Mutating a minibinder against a MarR-type helix-turn-helix protein

The target is an HTH marR-type domain-containing protein from Actinomycetota, possibly just one domain of it: MPVSSVNANSLDDLLSRIHRARQLPGWRRRLFAGQQMVDSLATVRALRAVEQHAGESGASVRDVADYMAVEHSTASRTVAGLVSRGLLSKHSHENDQRRCVLALTETGRKELRDITRRRHEMMAETVQEWSDRDVETLIELLGRLSVDLERDPSA

The starting design is a 63-residue minibinder: MRKEFTEENRKELIRLAKKYYDENPDRADLGQEYIQYAQYLLDTGAPDKDLWETYDDIKEALQ

This is the structural model for those sequences.
Amino acid sequence: MPVSSVNANSLDDLLSRIHRARQLPGWRRRLFAGQQMVDSLATVRALRAVEQHAGESGASVRDVADYMAVEHSTASRTVAGLVSRGLLSKHSHENDQRRCVLALTETGRKELRDITRRRHEMMAETVQEWSDRDVETLIELLGRLSVDLERDPSA
Amino acid sequence: MRKEFTEENRKELIRLAKKYYDENPDRADLGQEYIQYAQYLLDTGAPDKDLWETYDDIKEALQ
Repeated sequence: MPVSSVNANSLDDLLSRIHRARQLPGWRRRLFAGQQMVDSLATVRALRAVEQHAGESGASVRDVADYMAVEHSTASRTVAGLVSRGLLSKHSHENDQRRCVLALTETGRKELRDITRRRHEMMAETVQEWSDRDVETLIELLGRLSVDLERDPSA
Repeated sequence: MRKEFTEENRKELIRLAKKYYDENPDRADLGQEYIQYAQYLLDTGAPDKDLWETYDDIKEALQ
């Protein structure tokens, strides 16, 4: 049987509320309260972009821009700031010195691990009064939703 | 205690976010985050409380 439009609308509204809740200034302040060098969600995304694209060639500014869904100029400025703050390092490409290769510094790797741990702790605090059964059910249902949302509707 | 988030407040929110971005090139990450989040709140009809909280956050960052 097809899902009712009331339920589909409610689901969409809840996803919007959850997304907003995890970006509000109050939530961000809690997330970054114990952090010294990471104080924005954009920084976390930029560091993760570099982490995910660390391969034989390393990460590029384009890789960061694509991952963050921002213009190249914004990614370039973000990367420059992170290099200046010691979270990223920038090197010439081994085979093409006009290309930049980005890597996490040891400090950048530590900060990314610490913020990830903090995010997990905040989630545990959020559901601390929930039963394990309810959390497991939610994980299963959200996992199904995630797969369905990632499916290309044009196929 | 705050009242309605007016149309003038909506224009001001975006202006302040862009101002931060323009004035803080070494923090393009935070500036872009402010612009994107402010626009998101406006586009999705966020409650006035969330709009005011974000407005105050950007104002404080500009000080």

The site is mostly helical and rich in arginine. It includes a target stretch from S16 to R29, a segment from D39 to R45, and a patch around M68, V70, T74, R77 and T78. The binder meets it mainly with its second helix, joined by the third helix, Y21 on the first, and R27 in a loop.

All structures and effects on binding described here come from computation, with no experiment behind them. Each candidate is made from, and compared with, the working design, meaning the best one so far.

1. R27L/E33M is predicted to destabilize the complex severely. In the starting design, binder R27 forms a salt bridge with target D39, while binder E33 pairs with target R28 and hydrogen bonds to the backbone of target L41 and A42. Neither replacement can supply that charged, polar chemistry. The candidate has no reliable placement on the target, and the damage cannot be divided between the mutations.

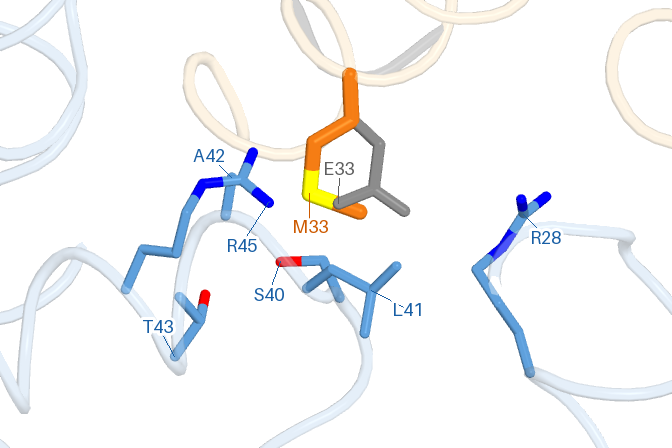
E33M laid onto the earlier pose near target R28, S40, L41 and A42, with the old side chain gray, the new one orange and target residues blue. The close-ups each come from a single predicted structure, whose polar contacts are dashed; the text counts only contacts that most of the models share.

2. D50E is predicted to destabilize the complex. Binder D50, on the third helix, forms a salt bridge with target R20 and rests against target L24. Glutamate keeps the charge but adds a carbon, and the binding mode becomes uncertain. Charge alone is apparently not enough here. The starting design stays.

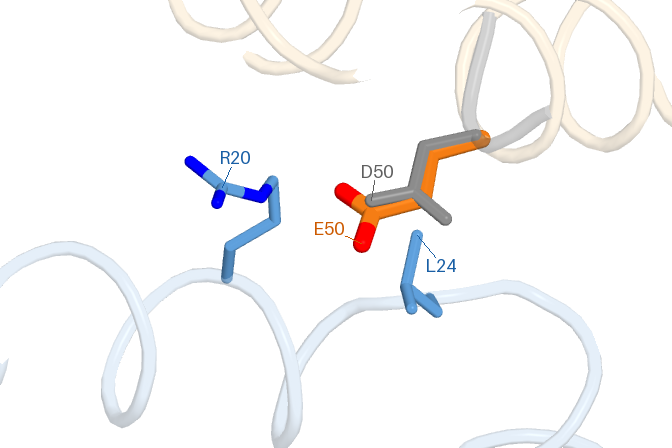
D50E laid onto the earlier pose beside target R20 and L24.

3. With E53D/D57N, the complex is predicted to be less stable. Binder E53 and D57 pair with target R29 and R28, respectively. One mutation shortens an acid and the other neutralizes one, so either could loosen the hold on these arginines. No dependable structure emerges to tell them apart, and both are dropped.

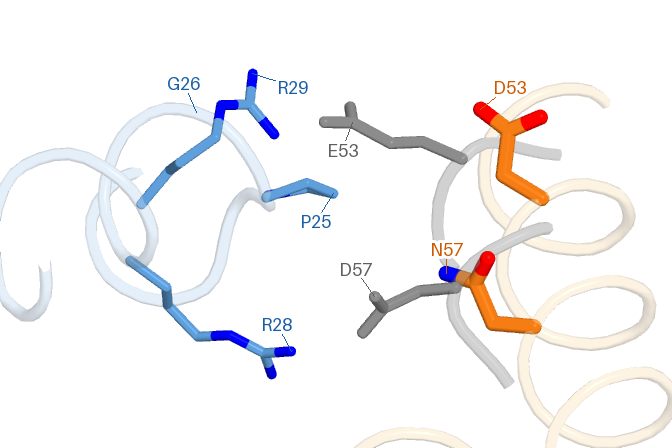
E53D/D57N with target P25, G26, R28 and R29.

4. E33L is predicted to destabilize the complex sharply, and leaves its geometry unresolved. Leucine can neither pair with target R28 nor accept hydrogen bonds from the backbone of target L41 and A42. Backbone NH groups are costly to bury without a partner, which suggests that binder position 33 needs a polar tip. E33 stays for the next candidate.

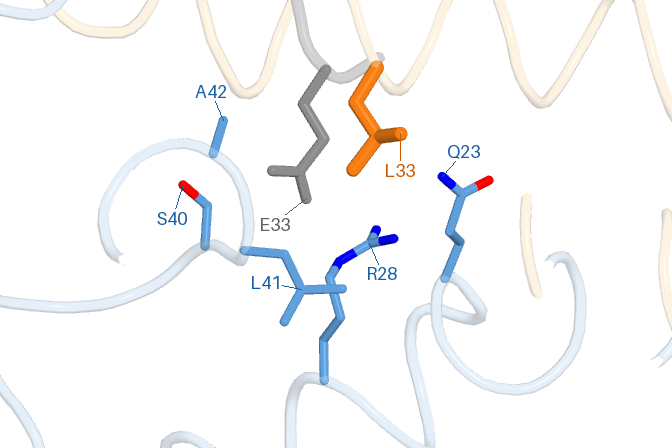
E33L with target R28, S40, L41 and A42.

5. The prediction for L41D is a destabilized complex. Binder L41, on the second helix, lies against target R20. An acid beside an arginine sounds attractive, but this candidate finds no convincing way to dock. Arginine also has a hydrocarbon stem, and covering it with leucine may be worth more than offering another charge. The leucine is retained.

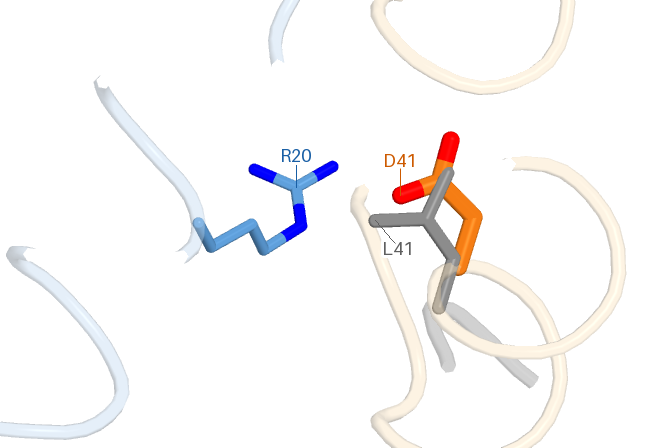
L41D beside target R20.

6. A28Q is predicted to destabilize the complex greatly. Binder A28 sits at the start of the second helix, against target R77. The glutamine version cannot be placed with confidence, so the cause is open: its length or its polar amide could be a poor match for this spot. It is discarded.

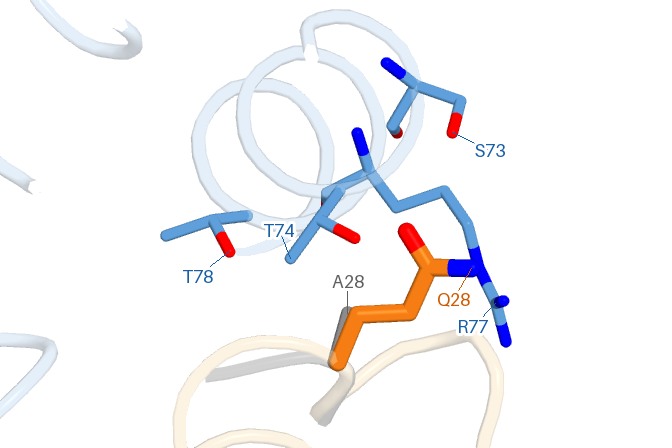
A28Q laid onto the earlier pose near target S73, T74, R77 and T78.

7. D50L lowers the predicted stability of the complex. Leucine might suit the neighboring target L24, but it gives up the salt bridge to target R20, and no trustworthy arrangement results. Together with candidate 2, this suggests that the position favors a side chain that is both short and acidic. D50 remains.

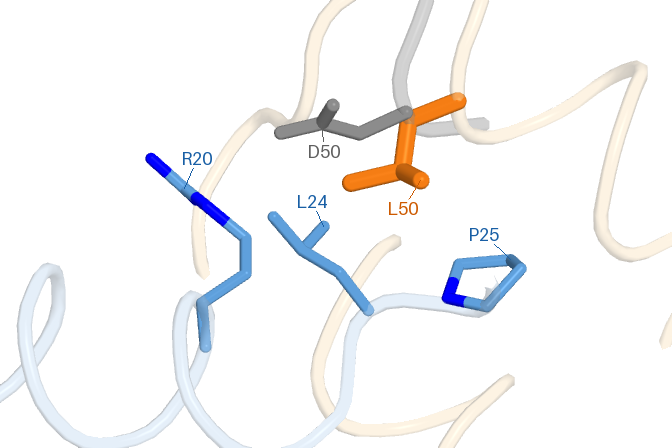
D50L with target R20, L24 and P25.

8. E53L leaves the predicted stability about where it was. The binder loses its salt bridge from this position to target R29, and the leucine only grazes target P25. That bridge therefore looks dispensable, though this does not settle which mutation hurt candidate 3. With nothing gained, the working design keeps E53.

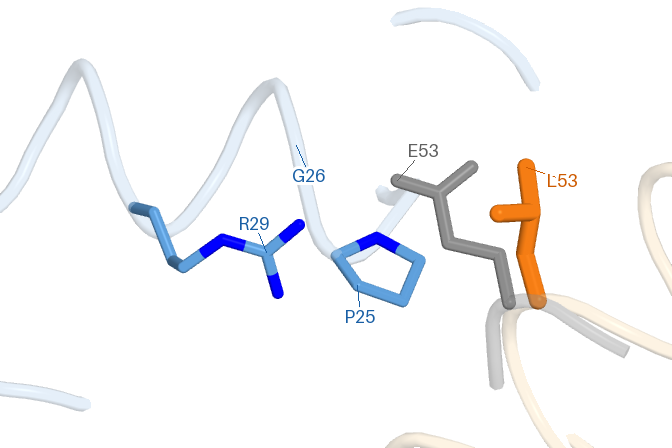
E53L near target P25, G26 and R29.

9. D29E/Y34S is predicted to destabilize the complex. Binder D29 hydrogen bonds to target S40 and T43 and pairs with target R85, whereas binder Y34 has no consistent target contact. A longer acid could overshoot those hydroxyls, but losing the tyrosine could also disturb the binder's own fold. The docking is too uncertain to decide, and neither mutation is kept.

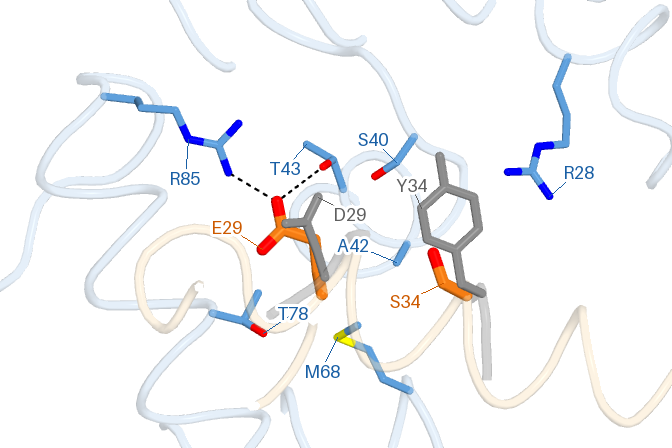
D29E/Y34S with target residues including R28, S40, T43 and R85.

10. E33D/Y37Q is predicted to stabilize the complex. Binder D33 preserves what the glutamate did, including the salt bridge to target R28 and the hydrogen bonds to the backbone of target L41 and A42. Binder Y37 lay against target Q23 and L24 and bonded to the L24 backbone; Q37 instead hydrogen bonds to the Q23 backbone and to target R28. Elsewhere, binder D57 gains a salt bridge to target R29, and binder Y21 loses its hydrogen bond to target T74. The smaller side chains may let the helix settle more comfortably, but neither can take the credit alone. This becomes the working design.

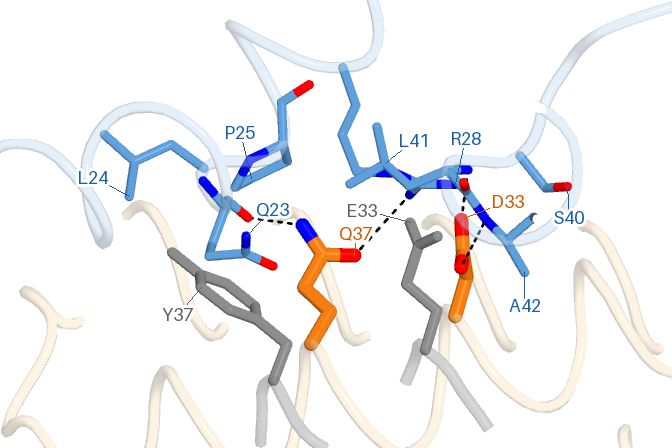
E33D/Y37Q with target Q23, L24, R28, S40, L41 and A42.

11. D29L brings a large predicted destabilization, with no well-defined complex. Binder D29 sits close to target D39, so removing its charge might relieve some repulsion. Leucine, however, also forfeits the hydrogen bonds to target S40 and T43 and the salt bridge to target R85. Those polar contacts evidently outweigh any relief, and D29 stays.

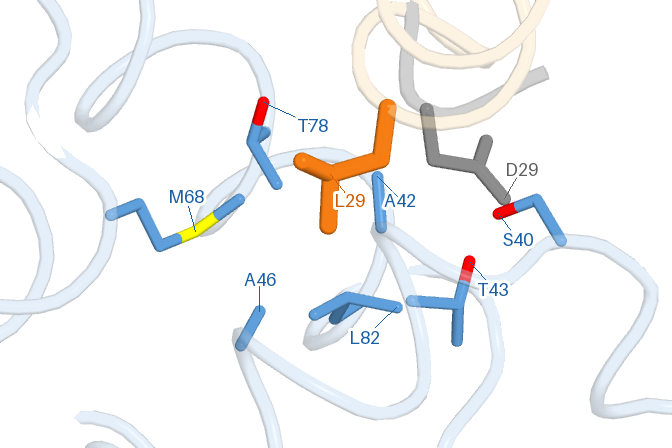
D29L with target residues including S40, A42, T43 and T78.

12. A61Q makes essentially no difference to predicted stability. The position lies near the end of the binder's third helix, and neither alanine nor glutamine keeps up a contact with the target. The mutation is not carried forward.

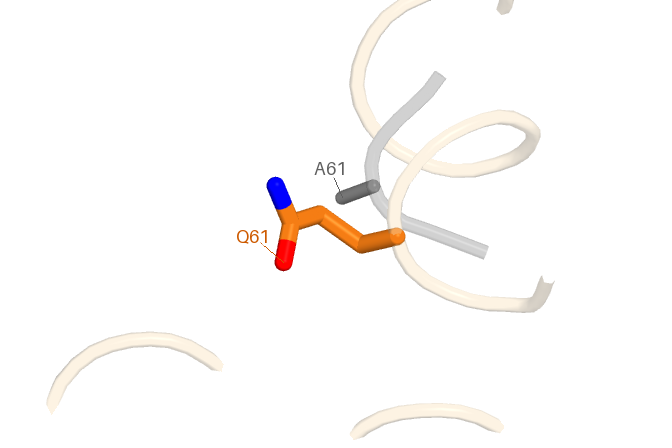
A61Q, with no target residue close enough to be drawn.

13. Q32I is predicted to stabilize the complex. Binder Q32 touched target T74 without making a hydrogen bond, and isoleucine reaches both T74 and target A42. A compact hydrophobic side chain plausibly suits the methyl groups of those residues better than an amide does. Binder Y21 also closes against T74 and binder L30 against target S40, while a few contacts fade, including binder Y40 with target Q23. I32 joins the working design.

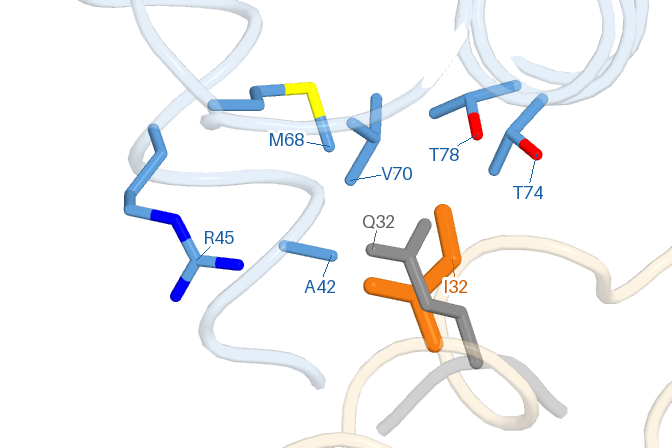
Q32I with target A42, M68, V70, T74 and T78.

14. Q37A is predicted to be roughly neutral for the complex. Alanine gives up the hydrogen bonds to target R28 and the Q23 backbone, and only brushes Q23. Binder D50 also loses its salt bridge to target R20, while binder T44 gains a backbone hydrogen bond with that arginine. Q37's bonds thus seem not to be essential, and the earlier effects at position 50 may involve more than its salt bridge. The working design keeps Q37.

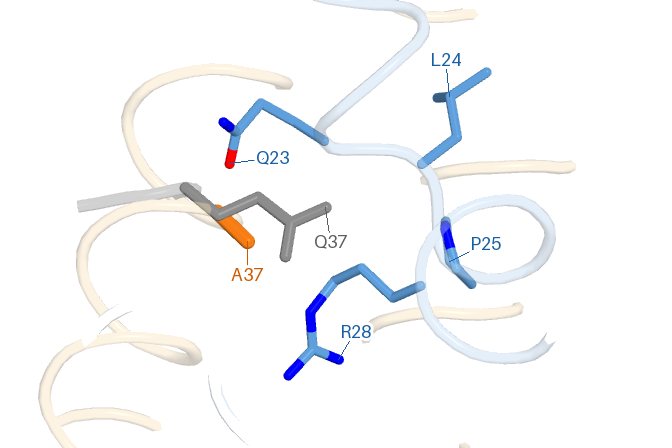
Q37A near target Q23, L24, P25 and R28.

15. For A28I, the prediction is a more stable complex. Alanine reached only target R77, while isoleucine spans target T74, R77 and T78. Binder Q36 gains a hydrogen bond to the backbone of target M68, although binder Y21 lets go of R77 and binder D29 loses its bridge to target R85. Since glutamine fared badly here, in an earlier design, the benefit probably comes from branched, nonpolar bulk and not from size alone. I28 is carried forward.

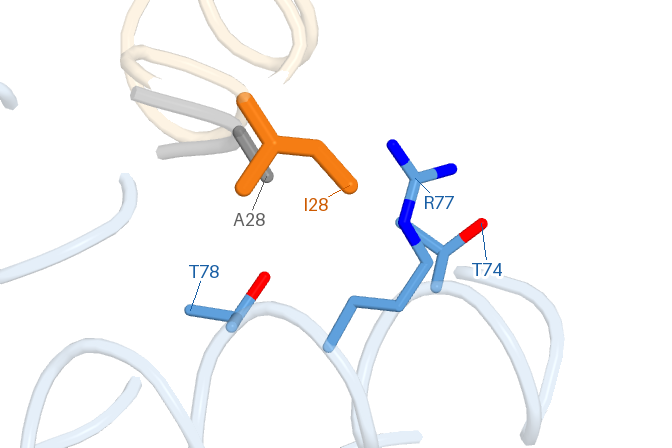
A28I with target T74, R77 and T78.

16. Y34F has no appreciable effect on predicted stability. Both rings make only glancing contact with target R28, so the tyrosine hydroxyl appears to add little to the interface. Whether the ring itself matters is not tested by this swap. Binder Y34 is left in place.

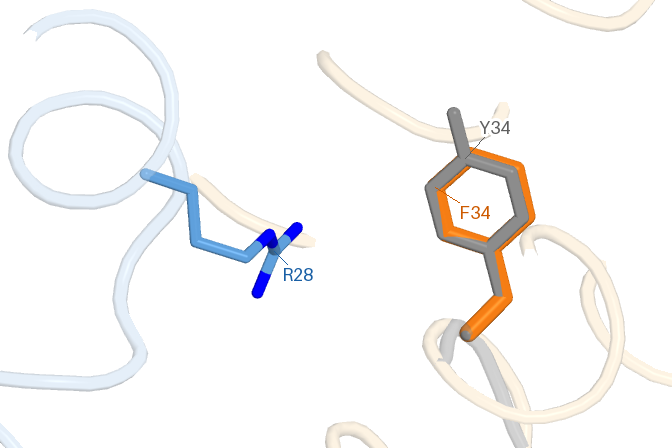
Y34F beside target R28.

17. I32Y is predicted to destabilize the complex heavily. Isoleucine fitted against target A42 and T74, but tyrosine leaves both and touches target V70. Its neighbors suffer too: binder Y21 and I28 lose contact with T74, and binder Q36 loses its bond to the target M68 backbone. The ring is probably too large for the space and pushes this part of the interface apart. I32 stays.

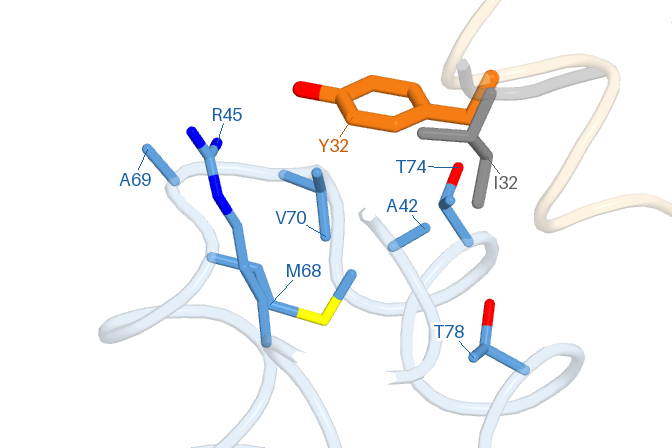
I32Y with target A42, M68, V70 and T74.

18. With T54N, predicted stability holds about steady. Binder T54, on the third helix, skims target L24 and P25, and asparagine skims only P25. Binder Q37 picks up contact with target Q23, to no evident benefit. This looks like a tolerant position at the rim, and the threonine is kept.

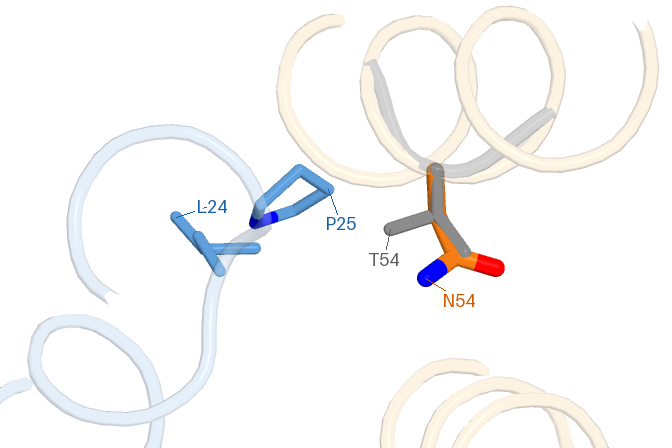
T54N near target L24 and P25.

19. I32K/D50A is predicted to destabilize the complex markedly, and yields no credible bound structure. Lysine puts a positive charge where binder I32 met target A42 and T74, close to target R45. Alanine removes the acid that paired with target R20. Either could be harmful, and their shares cannot be separated. Neither is adopted.

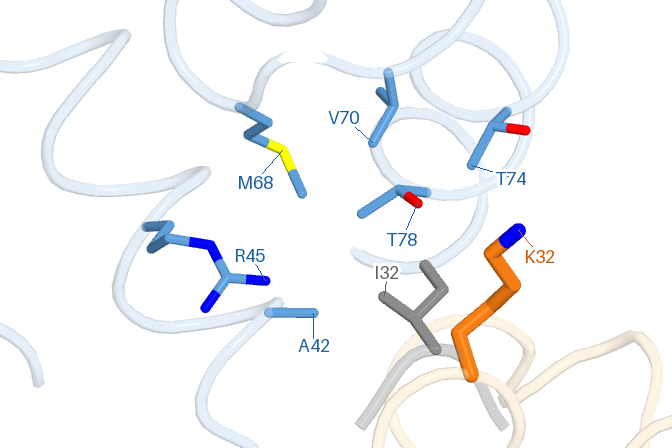
I32K with target A42, R45, M68, V70 and T74.

The best design overall is candidate 15, which carries A28I/Q32I/E33D/Y37Q. Its complex is modelled with confidence and is predicted to be far more stable than the starting one.

Its sequence is: MRKEFTEENRKELIRLAKKYYDENPDRIDLGIDYIQQAQYLLDTGAPDKDLWETYDDIKEALQ

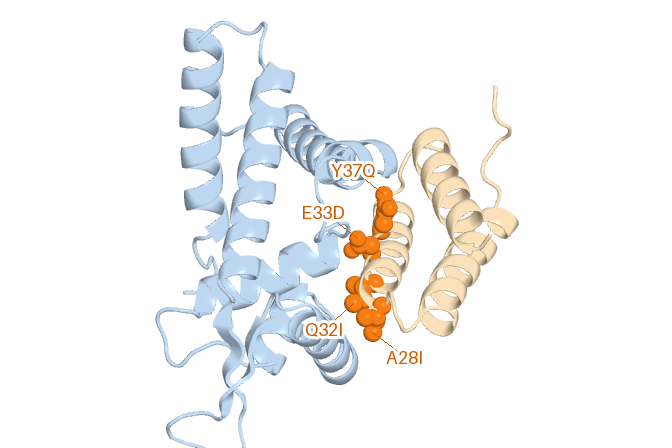
The final complex, with the target pale blue, the binder pale orange and the side chains that differ from the start as orange spheres.

What does this target want from a binder? The predictions favor a second helix that sets a compact hydrophobic patch beside short, acidic anchors. Isoleucines at binder positions 28 and 32 together cover target A42, T74, R77 and T78, with binder Y21 also meeting T74. Glutamine at 28 and tyrosine at 32 are strongly disfavored.

The anchors are binder D29, which hydrogen bonds to target S40 and T43, and binder D33, which bonds to the backbone of target L41 and A42 and, in the final model, pairs with target R45. Leucine in place of the acid at either position carries a large predicted cost.

Around target R20, the predictions favor keeping binder L41 nonpolar and D50 short and acidic, avoiding aspartate at 41 and glutamate or leucine at 50. Binder Y40 covers target H19 and R20, and binder D57 pairs with target R28 and R29, though neither was mutated alone. Binder positions 34, 37, 53, 54 and 61 each tolerate the single substitution tried there, so they look like places with some freedom, provided the isoleucines and acidic anchors stay in place.